# Fitting a nanobody to the helices and strands of a SpoU methyltransferase

A phenylalanine on one of the target's helices sat in a cup of nanobody side chains, with a short strand lying nearby. The target was a SpoU-type tRNA/rRNA methyltransferase domain-containing protein from Bacilli, possibly just one domain of it.

Target sequence: MTNHVVLYEPLMPANTGNIARTCAGTDTVLDLIEPLGFSLDDKHMKRAGLDYWDKVKINKHDSLEDFFSYIAS

Starting nanobody: QVQLQESGGGLVQPGGSLRLSCAASGSINSDDWVGWYRQAPGKQREPVAISLSEDRIYYAEPVKGRFTISRDNAQNKVYLQMNSLKPEDTAVYYCWLMRGLISDSSWGQGTQVTVSS

Backbone model:
Amino acid sequence: MTNHVVLYEPLMPANTGNIARTCAGTDTVLDLIEPLGFSLDDKHMKRAGLDYWDKVKINKHDSLEDFFSYIAS
Amino acid sequence: QVQLQESGGGLVQPGGSLRLSCAASGSINSDDWVGWYRQAPGKQREPVAISLSEDRIYYAEPVKGRFTISRDNAQNKVYLQMNSLKPEDTAVYYCWLMRGLISDSSWGQGTQVTVSS
Repeated sequence: MTNHVVLYEPLMPANTGNIARTCAGTDTVLDLIEPLGFSLDDKHMKRAGLDYWDKVKINKHDSLEDFFSYIAS
Repeated sequence: QVQLQESGGGLVQPGGSLRLSCAASGSINSDDWVGWYRQAPGKQREPVAISLSEDRIYYAEPVKGRFTISRDNAQNKVYLQMNSLKPEDTAVYYCWLMRGLISDSSWGQGTQVTVSS
């Protein structure tokens, strides 16, 4: 019953941050599929407004194939 | 809730062709991810071909160059053209759809494809 928001190749950390904030507020998992156009380090995430980063469930997938396999499991 | 129904499976000789169809009970939107998985006996279900949009398509390596996915959003259908079939392609093929930002998947019942002499 857990909702997932899926982002493939997110290139703009601010947009990712806004989506993550919504996910934290709605108990929604954020699935990110490489390649990312930005670093997940704390500095980039703070500039994207991710002061809720530690409250967001994030799954990172190294490829579309990894994500599709995850869906089937 | 979209229901999916596959058709077009059957028995075919190696080197032959089949075309699978998937009929959706509701709209297939342009930003929906829709496509095909398969499951061979004793193996896990695996992705085959998935349309992320009209222009962005994923193919699993074993099927590249042999399989072609297409979608007809106006008729709520998805197709898989399977050429140069091999015994290794023998599996139950499932239609799959994932709506936009919601990750719940819709699955068809499956259609059997058997490639054997």

All structures and shifts in binding here were computed, with none measured. Numbering is sequential along each chain, without an antibody scheme. Each step made substitutions in the reference, the best nanobody up to that point.

That phenylalanine was the target's Phe68, surrounded by binder Trp33, Tyr37, Pro47, Ile50, Tyr58 and Trp96. The nanobody's third binding loop, CDR3, lay against the target strand at His4, Val5 and Val6.

## The strand and the cup around Phe68

The first step put tryptophan in place of Leu101 and glycine in place of Ser103. If tested, it should come out level with the reference. Tryptophan touched target Val5 as leucine had, while glycine lost serine's backbone hydrogen bond to target His4. The starting design stayed.

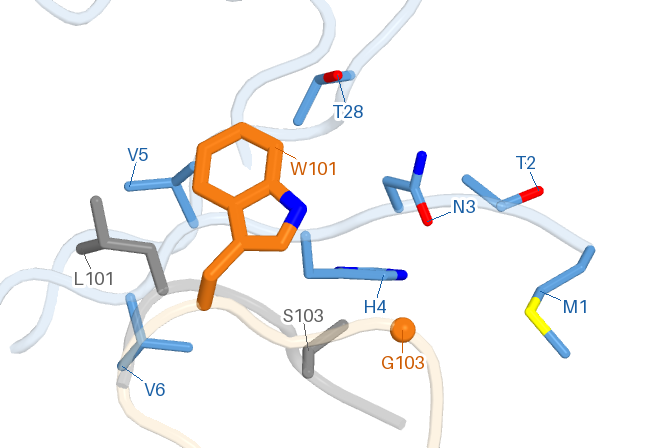
Tryptophan in place of Leu101 and glycine in place of Ser103 near target His4 and Val5, with old side chains gray, new ones orange and target residues blue. Each close-up shows one of several predicted models, with close polar atoms joined by dashes; the discussion ignores those that don't recur across predictions.

With arginine in place of Ile50 and leucine in place of Tyr58, predicted affinity fell sharply. The original residues had rested against target Phe68, and the variant could not be placed reliably. A charge beside that ring may have been costly, as may the loss of tyrosine's broad face.

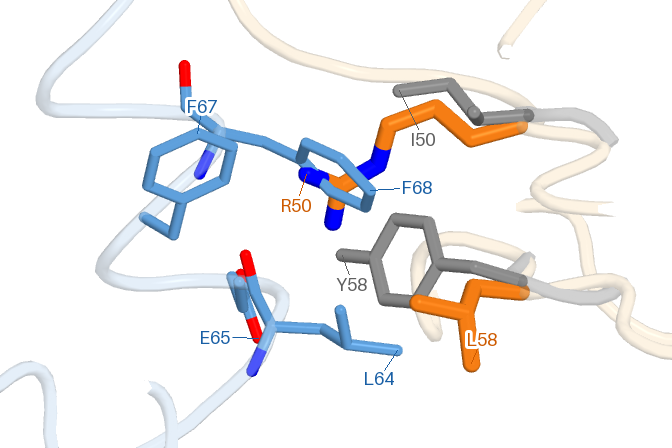
Arginine in place of Ile50 and leucine in place of Tyr58, overlaid on the earlier pose beside target Glu65 and Phe68.

Phenylalanine in place of Trp33, glycine in place of Asp104 and phenylalanine in place of Ser105 were worth a look, because they impaired modelled binding. Binder Trp33 had spanned target Tyr8, Ile33, Leu64, Phe67 and Phe68. A smaller ring might cover less of that patch, but the new pose was too uncertain to tell.

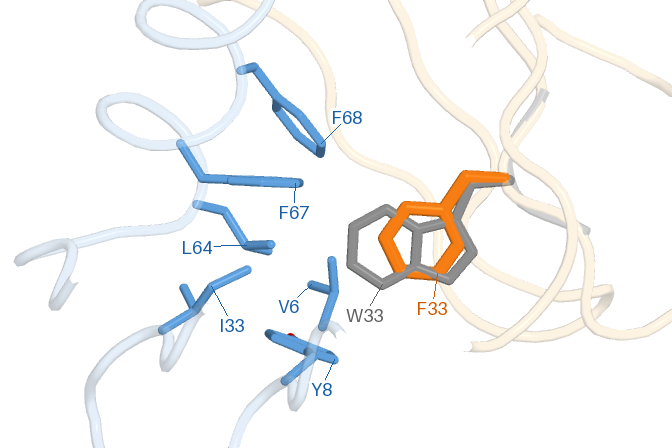
Phenylalanine in place of Trp33, among target Tyr8, Ile33, Leu64, Phe67 and Phe68.

A design with threonine in place of Asp31, glutamine in place of Trp96 and glycine in place of Ser103 was expected to match the reference, and was not kept. Binder position 31 stayed off the interface, Gln96 lost tryptophan's contact with target Phe68, and Gly103 let go of target His4. New contacts from binder Arg45 to target Ala72 and binder Trp107 to target Ile71 may have compensated.

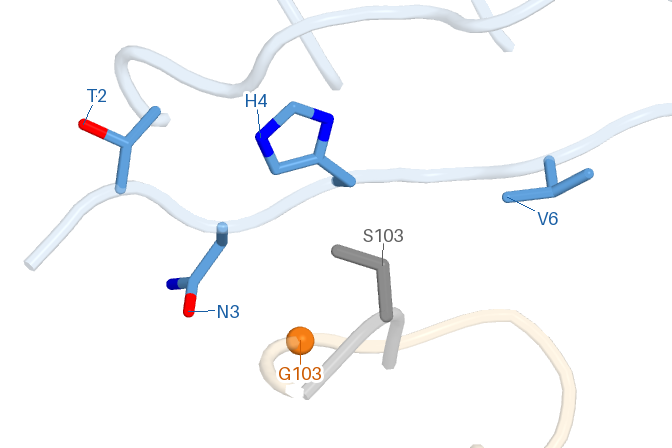
Glycine in place of Ser103, beside target His4 and Val6.

## CDR3 along His4 and Val6

After threonine in place of Gly100, tryptophan in place of Leu101 and glycine in place of Ser103, computed affinity improved, and this became the reference. Binder Thr100 made a backbone hydrogen bond with target Val6, binder Ile102 and Gly103 did likewise with target His4, and the tryptophan now reached target Ile19.

Only threonine separated this design from the first step's, so it made the difference in this setting. Its branched side chain favors an extended backbone, which probably helped the loop pair with the target's strand.

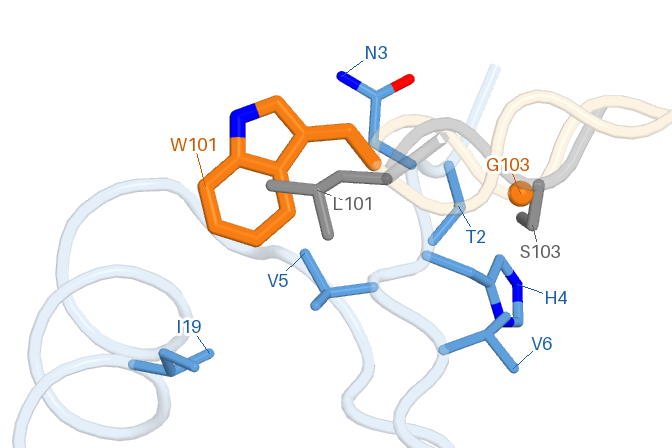
Tryptophan in place of Leu101 and glycine in place of Ser103, with target His4, Val5, Val6 and Ile19.

Leucine in place of Met98 and arginine in place of Gly103 deserved a look for leaving predicted binding about where it was. Arginine formed a salt bridge with target Asp31 and hydrogen bonds to target His4 and Tyr70, while leucine lost touch with target Val6. The cost of stripping water from those polar groups may have offset their gains, and the reference stood.

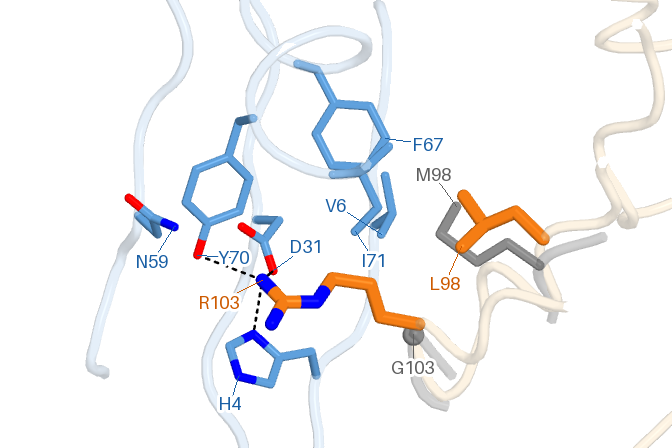
Leucine in place of Met98 and arginine in place of Gly103, near target His4, Asp31, Phe67 and Tyr70.

## Facing Phe68 and Ile71

Leucine in place of Ile50, alanine in place of Asp104 and arginine in place of Ser105 should, if tested, finish far behind the reference. No dependable pose emerged. Of the replaced residues, only Ile50 had made firm contact, against target Phe68.

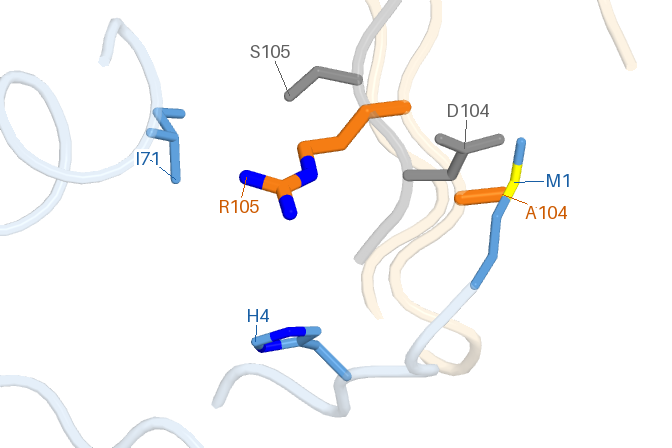
Alanine in place of Asp104 and arginine in place of Ser105, near target Met1, His4 and Ile71.

With leucine in place of Ile50 again, now alongside histidine in place of Asp104 and aspartate in place of Ser105, predicted affinity was greatly reduced. The pose was again unresolved. Opposite charges at binder position 105 had fared alike, casting suspicion on the shared leucine, whose different branching may fit poorly against target Phe68.

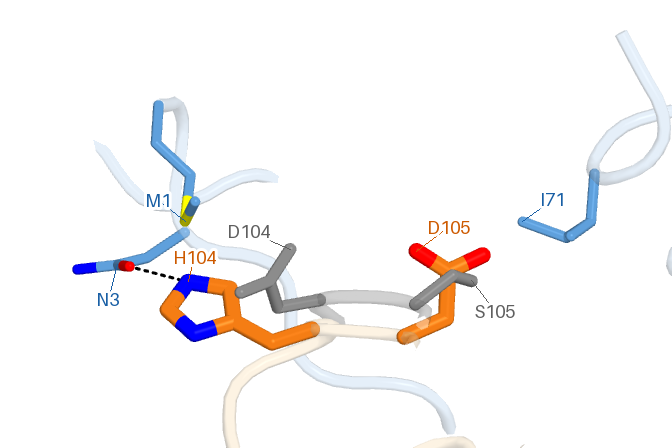
Histidine in place of Asp104 and aspartate in place of Ser105, near target Met1, Asn3 and Ile71.

## The Thr22 patch and the rim

Tryptophan in place of Tyr58 and phenylalanine in place of Ile102 merited attention, because they greatly improved modelled binding. Both were carried forward. Phenylalanine kept the backbone bond to target His4 and added packing against target Val5, Thr22 and Thr28, whose methyl groups can offer a ring a nonpolar surface. Tryptophan met target Leu64, Glu65 and Phe68 as tyrosine had, but with a broader face. Either substitution, or both, could have supplied the gain.

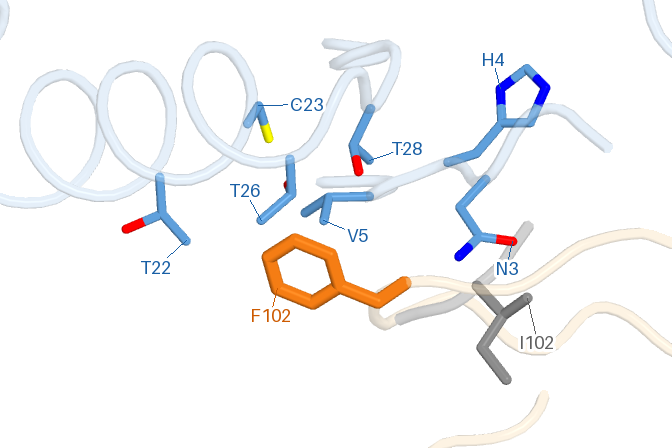
Phenylalanine in place of Ile102, with target Val5, Thr22, Cys23 and Thr28.

Histidine in place of Arg56, asparagine in place of Phe102 and methionine in place of Ser105 were expected to trail the reference by a wide margin. Histidine lost the salt bridge to target Glu9, and asparagine kept the backbone bond but none of the ring's packing. Methionine's contact with target Ile71 apparently could not make up for that.

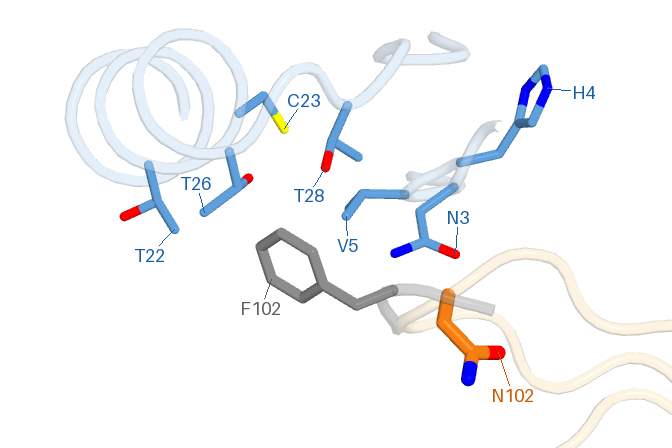
Asparagine in place of Phe102, with target His4, Val5, Thr22 and Thr28.

After glycine in place of Asp55, serine in place of Asp104 and glutamine in place of Ser105, predicted affinity rose, giving a new reference. Serine settled against target Met1, while glutamine lay on target Ile71 and hydrogen-bonded to its backbone. Glycine made no lasting contact. The new rim contacts may have helped, as may shedding negative charge.

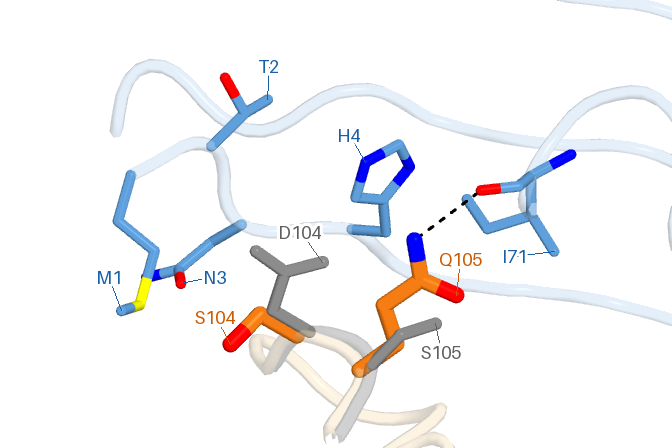
Serine in place of Asp104 and glutamine in place of Ser105, near target Met1, His4 and Ile71.

## Across the hydrophobic face

Tyrosine in place of Ile50 and valine in place of both Trp101 and Phe102 were instructive, because they severely impaired computed binding. The variant found no convincing position. Tyrosine may have crowded target Phe68, while the valines were probably too short to reach target Ile19 and the Thr22 patch.

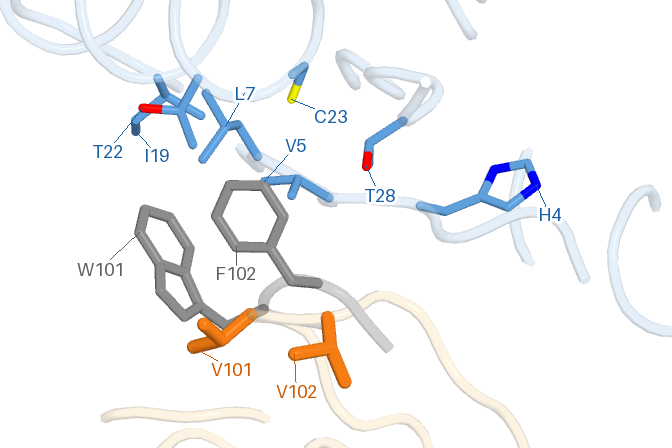
Valine in place of Trp101 and of Phe102, with target Val5, Ile19, Thr22 and Thr28.

If isoleucine in place of Trp33 and valine in place of Thr100 were tested, they should land well behind the reference. Valine preserved threonine's contacts with target Val6. Isoleucine only grazed the hydrophobic patch that tryptophan had covered, making it the likelier cause of this large drop.

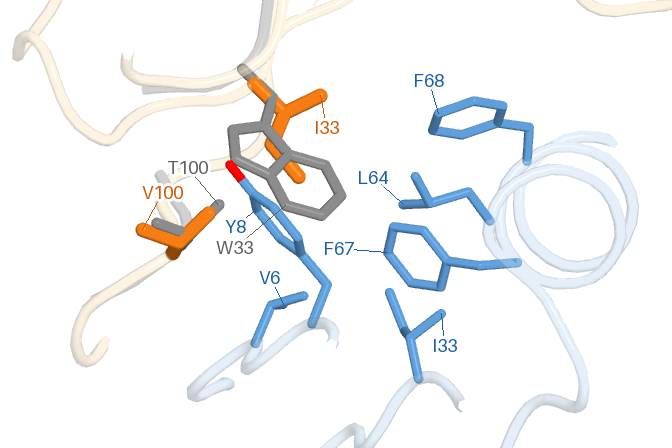
Isoleucine in place of Trp33 and valine in place of Thr100, among target Val6, Tyr8, Phe67 and Phe68.

With tryptophan in place of Arg56, leucine in place of Thr100 and serine in place of Trp101, modelled affinity dropped steeply. The original residues had engaged target Glu9, Val6 and Ile19, respectively, among others. Without a trustworthy pose, the contacts could not show which change mattered.

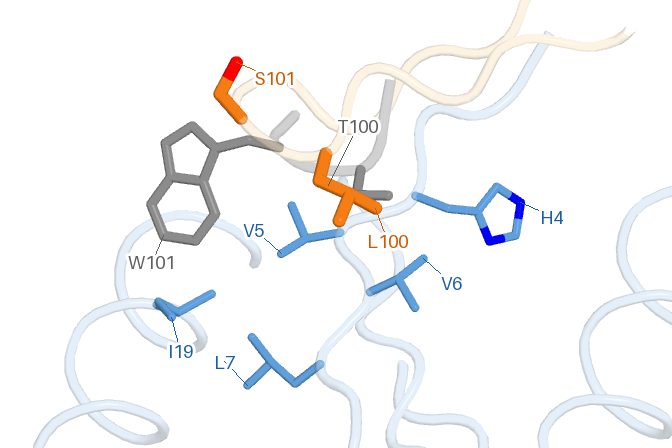
Leucine in place of Thr100 and serine in place of Trp101, near target Val5, Val6 and Ile19.

Methionine in place of Ile50 and serine in place of Arg99 were worth examining, because they greatly weakened predicted binding. Methionine still touched target Phe68, and arginine had only brushed target His4. Binder Phe102 lost its backbone bond to that histidine and binder Leu52 left target Tyr8, but these shifts did not clearly explain so large a loss.

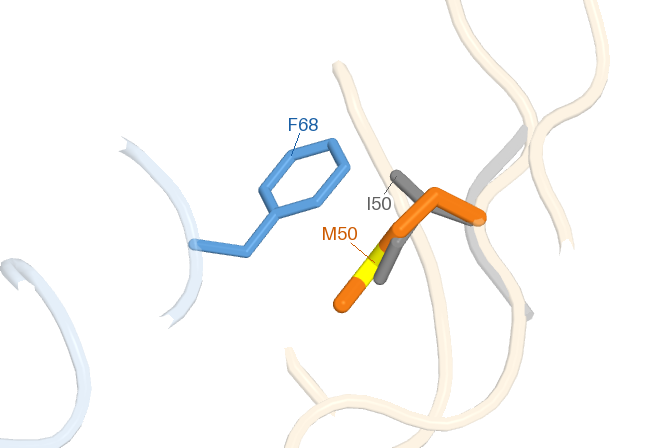
Methionine in place of Ile50, beside target Phe68.

Phenylalanine in place of Trp58, aspartate in place of Thr100 and alanine in place of Phe102 were expected to come out far behind the reference. The pose was uncertain. Plausibly, the smaller side chains covered less of the target around Phe68 and Thr22, while aspartate's charge suited target Val6 poorly.

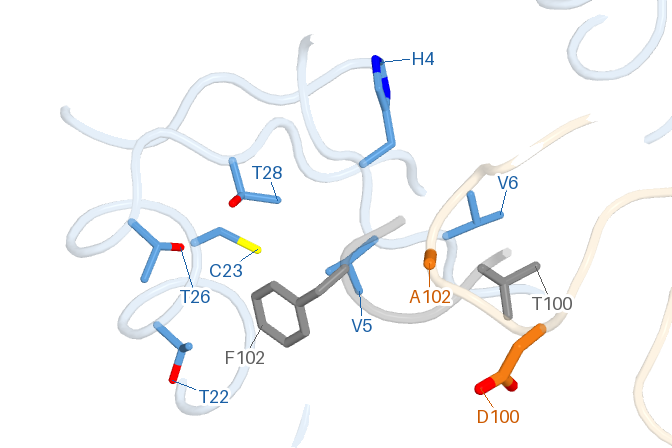
Aspartate in place of Thr100 and alanine in place of Phe102, with target Val5, Val6, Thr22 and Thr28.

## The whole interface

The best design carried glycine in place of Asp55 and tryptophan in place of Tyr58, plus a rebuilt CDR3 stretch of Thr100, Trp101, Phe102, Gly103, Ser104 and Gln105. It was predicted to bind far better than the start, with a confidently modelled interface.

Final nanobody: QVQLQESGGGLVQPGGSLRLSCAASGSINSDDWVGWYRQAPGKQREPVAISLSEGRIWYAEPVKGRFTISRDNAQNKVYLQMNSLKPEDTAVYYCWLMRTWFGSQSWGQGTQVTVSS

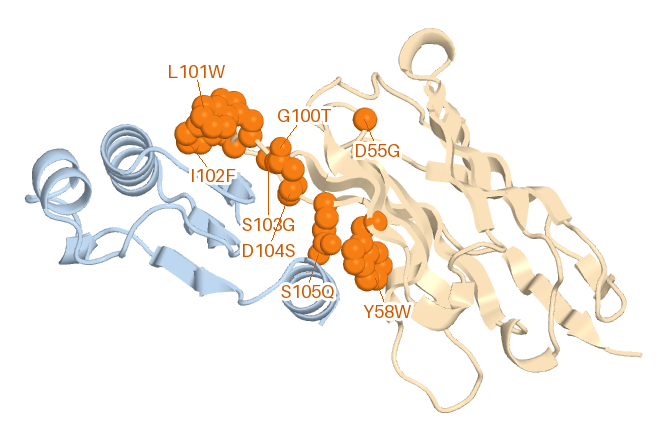
The final complex, with the target pale blue, the binder pale orange and side chains that differ from the start as orange spheres.

Around target Phe68, the predictions favored large aromatics at binder positions 33 and 58, with isoleucine at 50. Every design that replaced Ile50 fared far worse, though none changed it alone. Nearby, they favored keeping binder Arg56 opposite target Glu9.

Along the target's strand, they favored a CDR3 that paired backbone to backbone, with threonine at binder position 100 and aromatics at 101 and 102 reaching toward target Ile19 and Thr22. Binder position 103 accepted glycine or arginine, and neutral polar residues suited 104 and 105. By these predictions, a designer should avoid shrinking the rings at binder positions 33, 101 and 102, reshaping Ile50, or setting a charge at position 100 beside target Val6.